Student: This site poses a charge problem. The target's helices line it with acidic side chains, yet greasy and aromatic ones sit among them, with a histidine and a serine in reach. A binder has to answer the negative charge and still cover the oily patches. The target is a carrier domain-containing protein from Streptomyces, and the binder is an antibody Fv.
Target: MKVSTQDQVAEVWRELLELDAVAVDQDFFELGGHSMLAVQVLYRLTEVTGVELALEDFFELGTIEEVAAELDRQRADRPAAELVFEGEL
Starting heavy and light chains: VH: EVQLQESGPSLVKPSQTLSLTCSVTGDSVTSSSWSWIRKFPGNKLEYMGYIGRGGRTVYHPSLKSRISITRDTSKNQHYLQLSSVTTEDTATYYCANLVKGYWGEGTLVTVSA VL: DIVLTQSPATLSVTPGDSVSLSCRASQSLYFDLHWYQQKSHESPRLLIKYASILMSGIPSRFSGSGSGTDFTLSINSVETEDFGMYFCQQSYTRPLTFGGGTKLEIK

Here is the predicted structure of the unmutated complex.
Amino acid sequence: MKVSTQDQVAEVWRELLELDAVAVDQDFFELGGHSMLAVQVLYRLTEVTGVELALEDFFELGTIEEVAAELDRQRADRPAAELVFEGEL
Amino acid sequence: EVQLQESGPSLVKPSQTLSLTCSVTGDSVTSSSWSWIRKFPGNKLEYMGYIGRGGRTVYHPSLKSRISITRDTSKNQHYLQLSSVTTEDTATYYCANLVKGYWGEGTLVTVSA
Amino acid sequence: DIVLTQSPATLSVTPGDSVSLSCRASQSLYFDLHWYQQKSHESPRLLIKYASILMSGIPSRFSGSGSGTDFTLSINSVETEDFGMYFCQQSYTRPLTFGGGTKLEIK
Repeated sequence: MKVSTQDQVAEVWRELLELDAVAVDQDFFELGGHSMLAVQVLYRLTEVTGVELALEDFFELGTIEEVAAELDRQRADRPAAELVFEGEL
Repeated sequence: EVQLQESGPSLVKPSQTLSLTCSVTGDSVTSSSWSWIRKFPGNKLEYMGYIGRGGRTVYHPSLKSRISITRDTSKNQHYLQLSSVTTEDTATYYCANLVKGYWGEGTLVTVSA
Repeated sequence: DIVLTQSPATLSVTPGDSVSLSCRASQSLYFDLHWYQQKSHESPRLLIKYASILMSGIPSRFSGSGSGTDFTLSINSVETEDFGMYFCQQSYTRPLTFGGGTKLEIK
């Protein structure tokens, strides 16, 4: 079964914030997050999704749903040359 | 060059809503987050909240029941509304982009009967 | 909320003196502490980001140090243009908070 980007981000939140359940629209910092945890979240999200977000972007996005939407947007914006290279091999 | 300019009334009566406008030139209100900060008499600064690139707002918990930050992308402006004001809300109000380090000149708002 | 306590409240010096301004946090910020200057009738100006990173255009006589709960802004050889208010600010977690400020004034 393929997991959505939102489900991937939610799992990272639950793991690093040590929470059993999180609302996708609840702010990372309201859930007990802080800047050092945010760095760890970004590292994990890059591992899971292959997309690297800047720390300042993470702070402005702030929630699972906003981060997931931005990750999806950046995946969709990959250069056409990069996509062709992958498809031809 | 990015410039921020606050505007609005300098005198507001208790129990009314304080409404301020921040006009942004040289950058887009949708390209970054935009904050409101106030400075009380005695030089105490309070971060009030922001509106982010996607329109999400984050507010200081003590203000959450009274504050609203909105924007108008066609005018390149963002707005502060603070309801049910008292004399304790007398302060100089600044709009700012804390990430890029831009601050407006500030506008003094006095809450007085 | 994270409380930032600045000391002293007022520091009176002669131009040419070197000074240190203290900011202490109620919990560890790691390095997520910033310094602002606000001169009379001006907007705050960001001097130092993340405890020690000097912003572009800020004179090299300004420097920052510290981590965790104890932070210092240093001014080597104060100039007359340096008099004013200095605030620390944390962005480690929300809500963002400021210190009460230190007034740097001429003796």
How should I read the residue numbers and the results?

Tutor: Count straight along each chain as shown; these aren't antibody-scheme numbers. Nothing here was measured at the bench: the structures, contacts and rankings are all computer predictions. The acids that matter are the target's D27, E56, D57, E60, E66 and E70, and the greasy surface is mostly F29, M36, L55 and F59. In the starting design, the first reference, heavy R53 and R56 and light R94 form salt bridges with acids, while light Y30 and Y92 lie near M36 and H34.

Student: The first mutant has two swaps: S to R at position 33 in heavy CDR-H1, and Y to Q at position 92 in light CDR-L3. How does it fare?

Tutor: It ranks worse, so the reference stays. Heavy S33 had hydrogen-bonded to the target's E60 and rested against it. Light Y92 had hydrogen-bonded to H34, covered it, and paired backbone to backbone with S35. The mutant's predicted placement is too uncertain to say what replaces these contacts. Glutamine lacks tyrosine's aromatic ring, which may matter beside H34, but the two swaps came together and neither can be blamed alone.

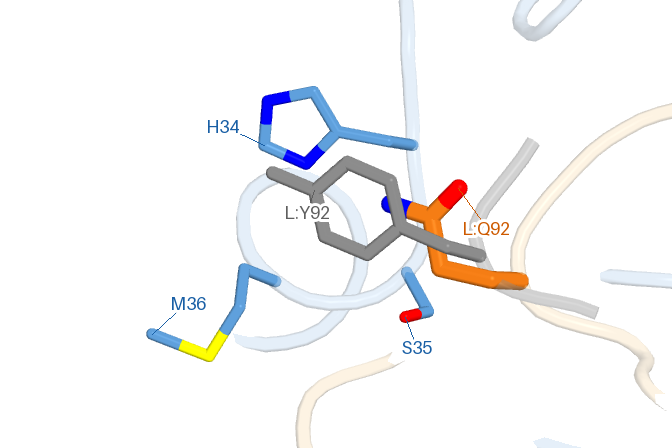
Light-chain swap Y to Q at position 92, with the old side chain in gray, the new one in orange and target residues H34, S35 and M36 in blue. These views use one predicted model apiece and draw its polar contacts as dashes; the text follows the consensus of the predictions, so the two can differ.

Student: Next, a triple mutant of the starting design: heavy G to S at position 52 in CDR-H2, with light Y to F at 92 and T to G at 93, both in CDR-L3. What happens?

Tutor: It ranks about the same, so the reference doesn't change. Heavy G52 had no lasting contact, and S52 only grazes E60, L61 and E66. Light F92 still covers H34 and keeps the backbone pairing with S35, but loses the hydrogen bond to H34. Light T93 had hydrogen-bonded to the backbone of G33, and glycine, with no side chain to offer, drops that. The whole binder also shifts: heavy R53 loses D57 and light R94 loses D27, while heavy Y50 gains a hydrogen bond to D27. Gains and losses may roughly cancel.

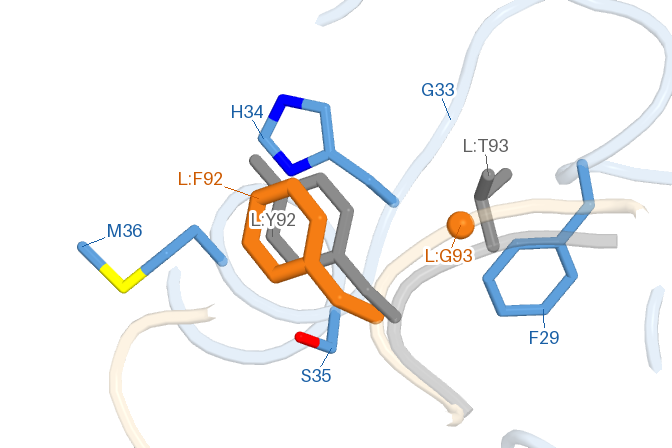
Light-chain swaps Y to F at position 92 and T to G at position 93, drawn with target residues F29, G33, H34, S35 and M36.

Student: Now a single swap on the same reference: light Y to R at position 92. Does a positive charge suit that spot?

Tutor: The mutant ranks far worse, and the reference holds. Y92 had offered both a ring and a hydrogen bond to H34. No trustworthy placement comes out for the arginine, so its contacts can't be read. This swap is alone, though, so the drop belongs to it. A likely reason is that a long charged chain is a poor substitute for an aromatic ring against H34 and M36.

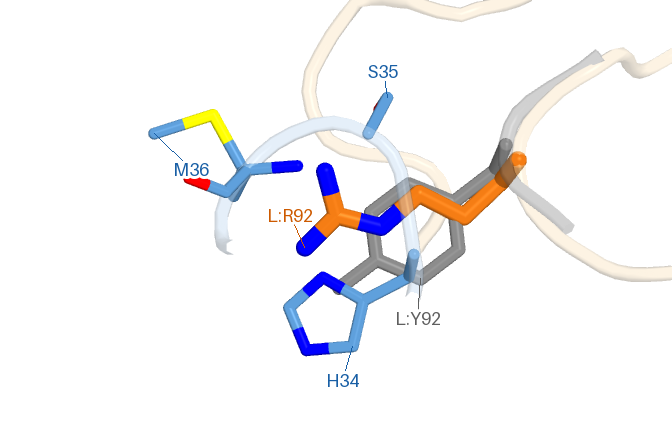
Light-chain swap Y to R at position 92, laid onto the earlier design's pose, with target residues H34, S35 and M36.

Student: What about heavy G to S at 52 with light Y to F at 92, leaving T93 alone?

Tutor: That mutant ranks better and becomes the new reference, carrying S52 and F92. Heavy S52 now hydrogen-bonds to E66, where glycine had no side chain to do so. Light F92 gives up the hydrogen bond to H34 but lies against both H34 and M36, and its backbone pairing with S35 survives. Heavy R56 also gains a salt bridge with E66. The two swaps share the credit. Since the earlier triple mutant differs only by T93G, that glycine looks like a cost.

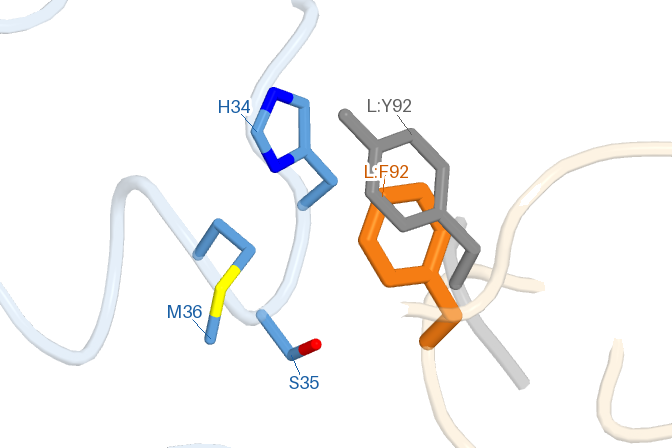
Light-chain swap Y to F at position 92, with target residues H34, S35 and M36.

Student: On that new reference, three swaps: heavy V to T at position 58 in CDR-H2, light Y to R at 30 in CDR-L1, and light L to F at 96 in CDR-L3. Better or worse?

Tutor: Worse, so none is kept. The swapped residues themselves change little: R30 still rests on M36 as Y30 did, F96 still covers F59 as L96 did, and position 58 moves from a faint touch on D27 to one on E30. The differences lie elsewhere. Heavy Y50 loses its hydrogen bond to the backbone of E60, and heavy R53 trades its salt bridge with D57 for packing against E60 and L61. Losing that charge pairing may hurt, but the contacts can't say which swap is responsible.

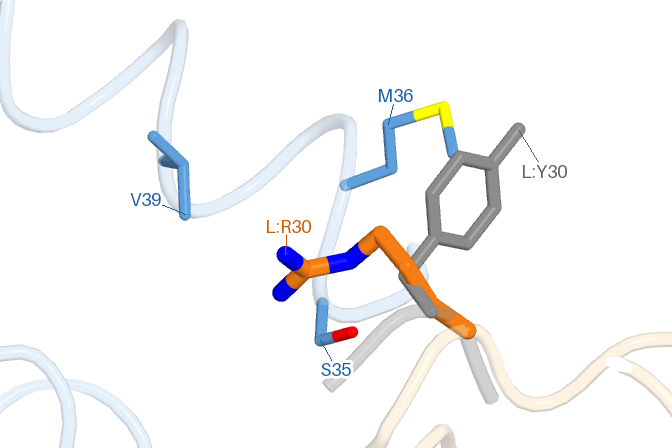
Light-chain swap Y to R at position 30, with target residues S35, M36 and V39.

Student: The next pair is heavy Y to D at position 50 in CDR-H2 and light D to N at position 32 in CDR-L1. What is the result?

Tutor: This mutant ranks far worse, and the reference stands. Heavy Y50 had hydrogen-bonded to the backbone of E60 and lain against that residue; light D32 had hydrogen-bonded to S35. The model can't settle on a placement for the mutant, so the new contacts are unknown. An acid at heavy 50 would probably be repelled by E60, but with two swaps made at once that remains a suspicion.

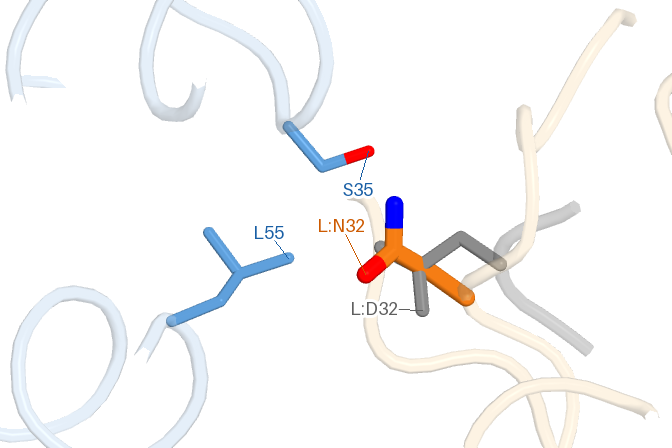
Light-chain swap D to N at position 32, laid onto the earlier design's pose, with target residues S35 and L55.

Student: Then light D to T at position 32, together with light F back to Y at position 92?

Tutor: It ranks far better and becomes the reference, now with T32 and Y92. T32 rests against S35 instead of hydrogen-bonding to it. Y92 regains its hydrogen bond to H34 while still covering H34 and M36, and its backbone makes a further hydrogen bond to S35. Around them, light F31 reaches L55, light Y50 hydrogen-bonds to the backbone of E56, and the backbone of light S91 bonds to S35. Heavy R53 loses D57 along the way. Removing an acid from a largely acidic site may help, but the gain belongs to the pair.

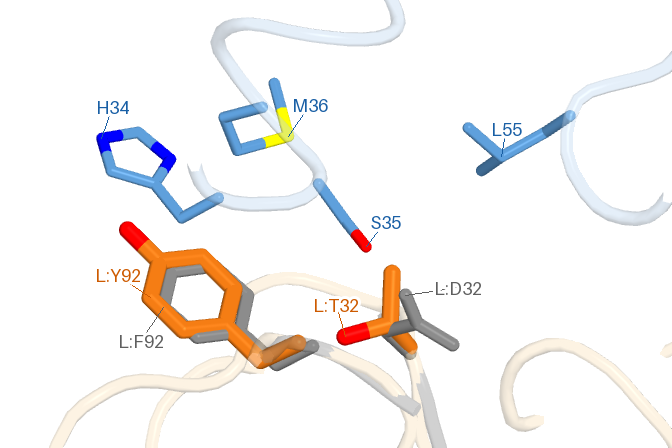
Light-chain swaps F to Y at position 92 and D to T at position 32, with target residues H34, S35, M36 and L55.

Student: Back to the heavy chain: G to A at position 54 in CDR-H2, alone. Does one methyl group matter?

Tutor: The mutant ranks about the same, so the reference remains as it was. G54 only brushed E66; A54 rests against it, and heavy R56 now does too. A methyl group adds a little surface but no charge or hydrogen bond, which fits the flat result.

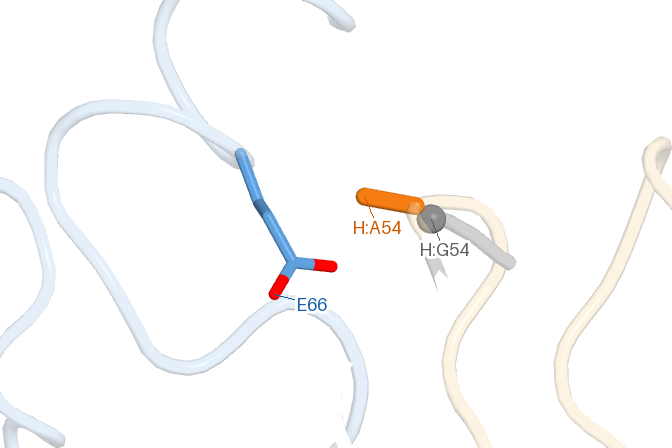
Heavy-chain swap G to A at position 54, with target residue E66.

Student: And heavy V to I at position 29 in CDR-H1, also alone?

Tutor: No real change in rank, so this one isn't adopted either. Neither valine nor isoleucine makes a lasting contact with the target, and the two are similar greasy side chains, so there is little reason to expect a difference.

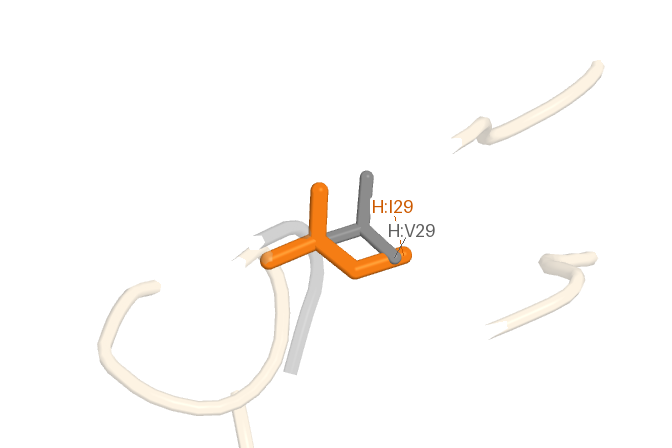
Heavy-chain swap V to I at position 29, where no target residue is close enough to be drawn.

Student: Suppose those two swaps, V29I and G54A, are combined with heavy V to N at position 99 in CDR-H3?

Tutor: The triple mutant ranks better, and all three swaps enter the new reference. V99 could only lie against E56 and E60. N99 does that and also hydrogen-bonds to D57, to E60 and to the backbone of E56. A54 and R56 again rest on E66. Because the other two swaps each left the rank flat when tried alone, N99 is the likely source of the gain, though it was never tested by itself. A polar, uncharged side chain plausibly suits this cluster of acids better than a greasy one.

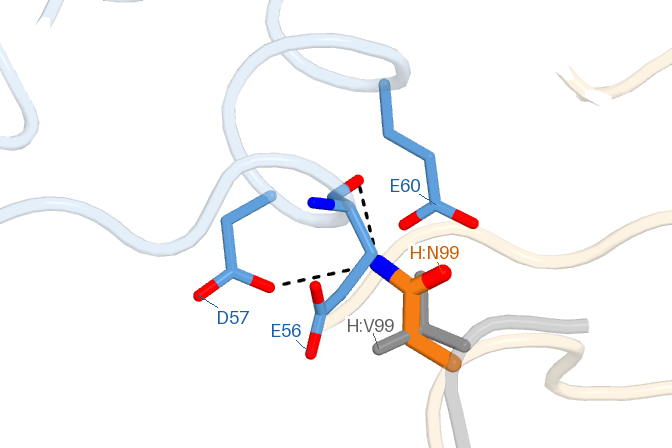
Heavy-chain swap V to N at position 99, with target residues E56, D57 and E60.

Student: On that reference, heavy R to Q at position 56 in CDR-H2, with light Y to W at position 92?

Tutor: It ranks far worse, so neither is carried on. R56 had formed salt bridges with D27 and E66, hydrogen-bonded to the backbone of L61, and rested on T63 and E66. Y92 had its usual contacts with H34, S35 and M36. The predicted placement is too unsure to show what survives. Glutamine can't form a salt bridge, and tryptophan is bulkier than tyrosine; either could be to blame.

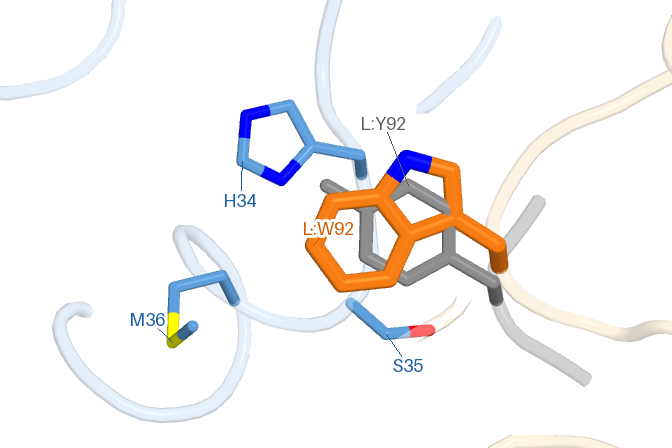
Light-chain swap Y to W at position 92, with target residues H34, S35 and M36.

Student: Then take position 56 by itself: heavy R to K, which keeps the positive charge. Is that enough?

Tutor: No, the mutant ranks far worse, and arginine stays. K56 holds its salt bridge with D27 but loses the one with E66, the hydrogen bond to the backbone of L61 and the packing against T63. Here the swap stands alone. Arginine's larger, flatter charged group can make several hydrogen bonds at once, which probably explains why the same charge isn't a full replacement.

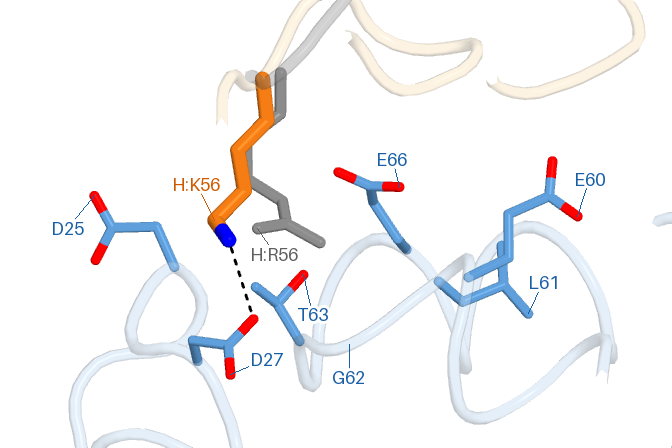
Heavy-chain swap R to K at position 56, with target residues D25, D27, E60, L61, G62, T63 and E66.

Student: How about heavy R to T at 56 along with heavy N to G at 99?

Tutor: Far worse again, and the reference is unchanged. T56 keeps only a hydrogen bond to E66, having no charge to pair with D27. G99 merely skims E56, so the bonds N99 made to D57, E60 and the backbone of E56 are gone. Heavy S33 loses its hydrogen bond to E60 as well. Both swaps remove polar contacts, so the damage can't be divided between them.

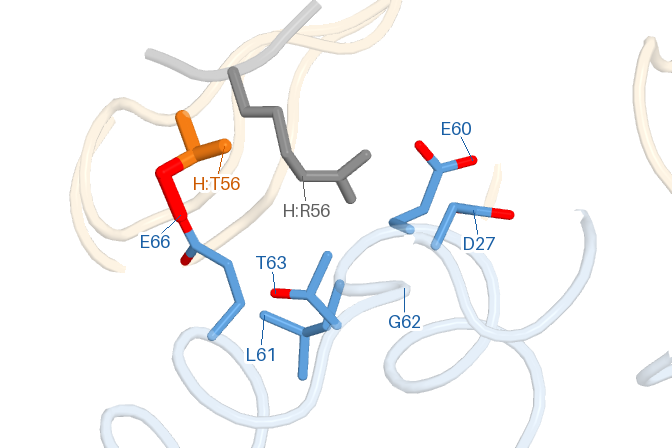
Heavy-chain swap R to T at position 56, with target residues D27, E60, L61, G62, T63 and E66.

Student: Next, heavy R to M at position 53 in CDR-H2 and light Y to P at position 30 in CDR-L1?

Tutor: This pair also ranks far worse and is dropped. R53 had a salt bridge with E70, although it sat near the target's like-charged R73. M53 instead lies against E60 and L61. P30 still touches M36, as Y30 did. Heavy Y50 loses its contacts with E60, and light Y50 loses its hydrogen bond to the backbone of E56. Giving up a positive charge near these acids is a plausible cost, but the proline can't be cleared.

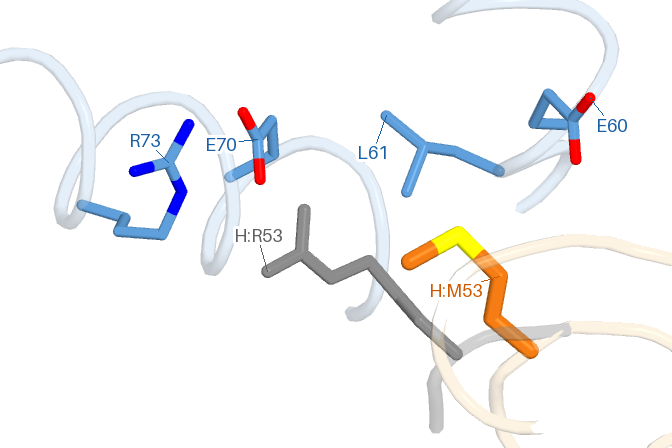
Heavy-chain swap R to M at position 53, with target residues E60, L61, E70 and R73.

Student: Now light R to K at position 94 in CDR-L3, alone. Does it behave like the R to K swap at heavy 56?

Tutor: It doesn't: this mutant ranks better, and K94 joins the reference. R94 had a salt bridge with D27, a hydrogen bond to the backbone of F59, and packing against F29 and F59. K94 keeps them all and adds packing against D27. That small addition hardly explains the gain, but it does show that lysine can do arginine's job at this position.

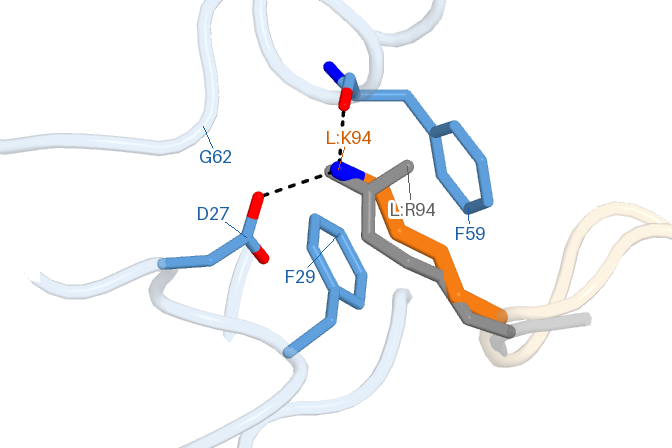
Light-chain swap R to K at position 94, with target residues D27, F29, F59 and G62.

Student: What if light T32 becomes E and light K94 becomes L in the same mutant?

Tutor: It ranks far worse, and the reference keeps T32 and K94. T32 had rested against S35, and K94 had paired with D27. No dependable placement emerges, so the new contacts stay unknown. Together the swaps add a negative charge and remove a positive one, which should be unfavorable facing so many acids.

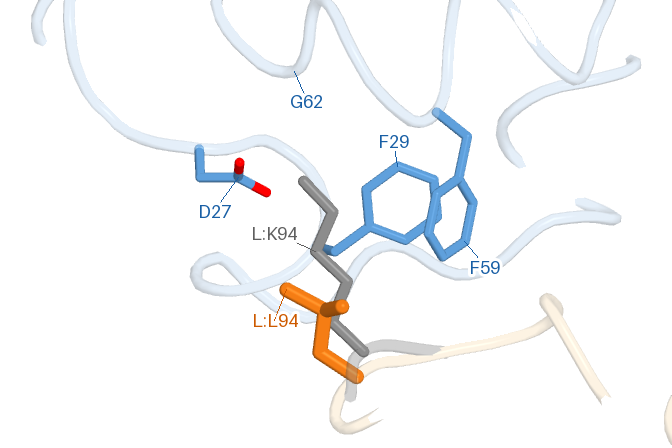
Light-chain swap K to L at position 94, laid onto the earlier design's pose, with target residues D27, F29, F59 and G62.

Student: And K to L at light 94 again, this time with light Y to F at 92?

Tutor: It ranks far worse, so both swaps are left out. L94 touches only F29; the salt bridge with D27 and the hydrogen bond to the backbone of F59 disappear. F92 still covers H34 and M36 and keeps its backbone bonds to S35, but loses the hydrogen bond to H34. Heavy Y50 turns from E60 to D27. A greasy side chain can't answer D27's charge, which may be the larger loss, though the swaps weren't separated.

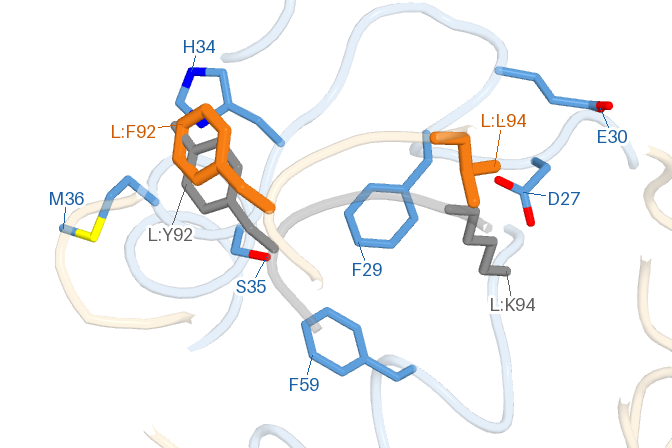
Light-chain swaps Y to F at position 92 and K to L at position 94, with target residues D27, F29, E30, H34, S35, M36 and F59.

Student: So which design finishes on top?

Tutor: The mutant with K94 does, and it ranks far better than the starting design. It carries heavy I29, S52, A54 and N99, and light T32 and K94; light 92 is tyrosine, as at the start.
Final heavy and light chains: VH: EVQLQESGPSLVKPSQTLSLTCSVTGDSITSSSWSWIRKFPGNKLEYMGYISRAGRTVYHPSLKSRISITRDTSKNQHYLQLSSVTTEDTATYYCANLNKGYWGEGTLVTVSA VL: DIVLTQSPATLSVTPGDSVSLSCRASQSLYFTLHWYQQKSHESPRLLIKYASILMSGIPSRFSGSGSGTDFTLSINSVETEDFGMYFCQQSYTKPLTFGGGTKLEIK

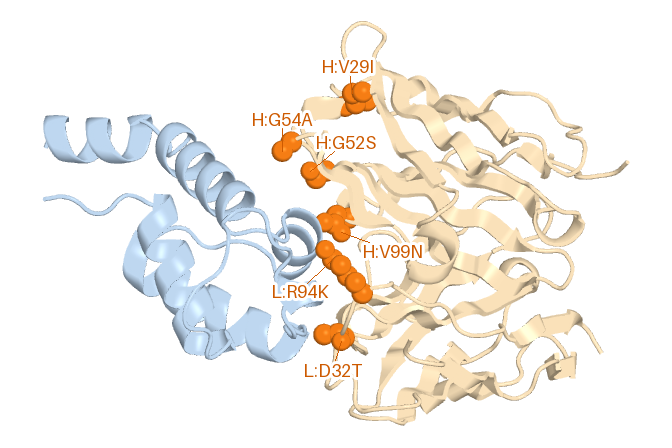
The whole final complex, with the target in pale blue, the binder in pale orange, and the side chains that differ from the start as orange spheres.

Student: What, then, does this target want from a binder?

Tutor: The predictions favor positive charge at a few exact places. Heavy 56 wants arginine, which reaches D27, E66 and the backbone of L61 together; lysine alone there ranks far worse, and the mutants with threonine or glutamine do too. Light 94 wants a positive side chain to meet D27 beside F29 and F59. Lysine ranks better than arginine, while both mutants with leucine fall far behind. Arginine at heavy 53 also looks worth keeping, though its one replacement came with another swap.

Around those charges, small polar side chains seem to suit the acids: asparagine at heavy 99 for E56, D57 and E60, and serine at heavy 52 for E66. Serine at heavy 33 and tyrosine at heavy 50 both serve E60, and each was replaced only alongside another swap.

On the light chain, position 92 favors an aromatic ring against H34 and M36. Tyrosine adds a hydrogen bond to H34 and looks like the safest choice. Phenylalanine was part of one mutant that ranked better, so it isn't ruled out, whereas arginine alone ranks far worse. Threonine at light 32 sits in the best design, but every swap there had a partner.

What to avoid, then, is adding acids to face this acidic surface, putting greasy side chains where a salt bridge is needed, and assuming that lysine and arginine are interchangeable.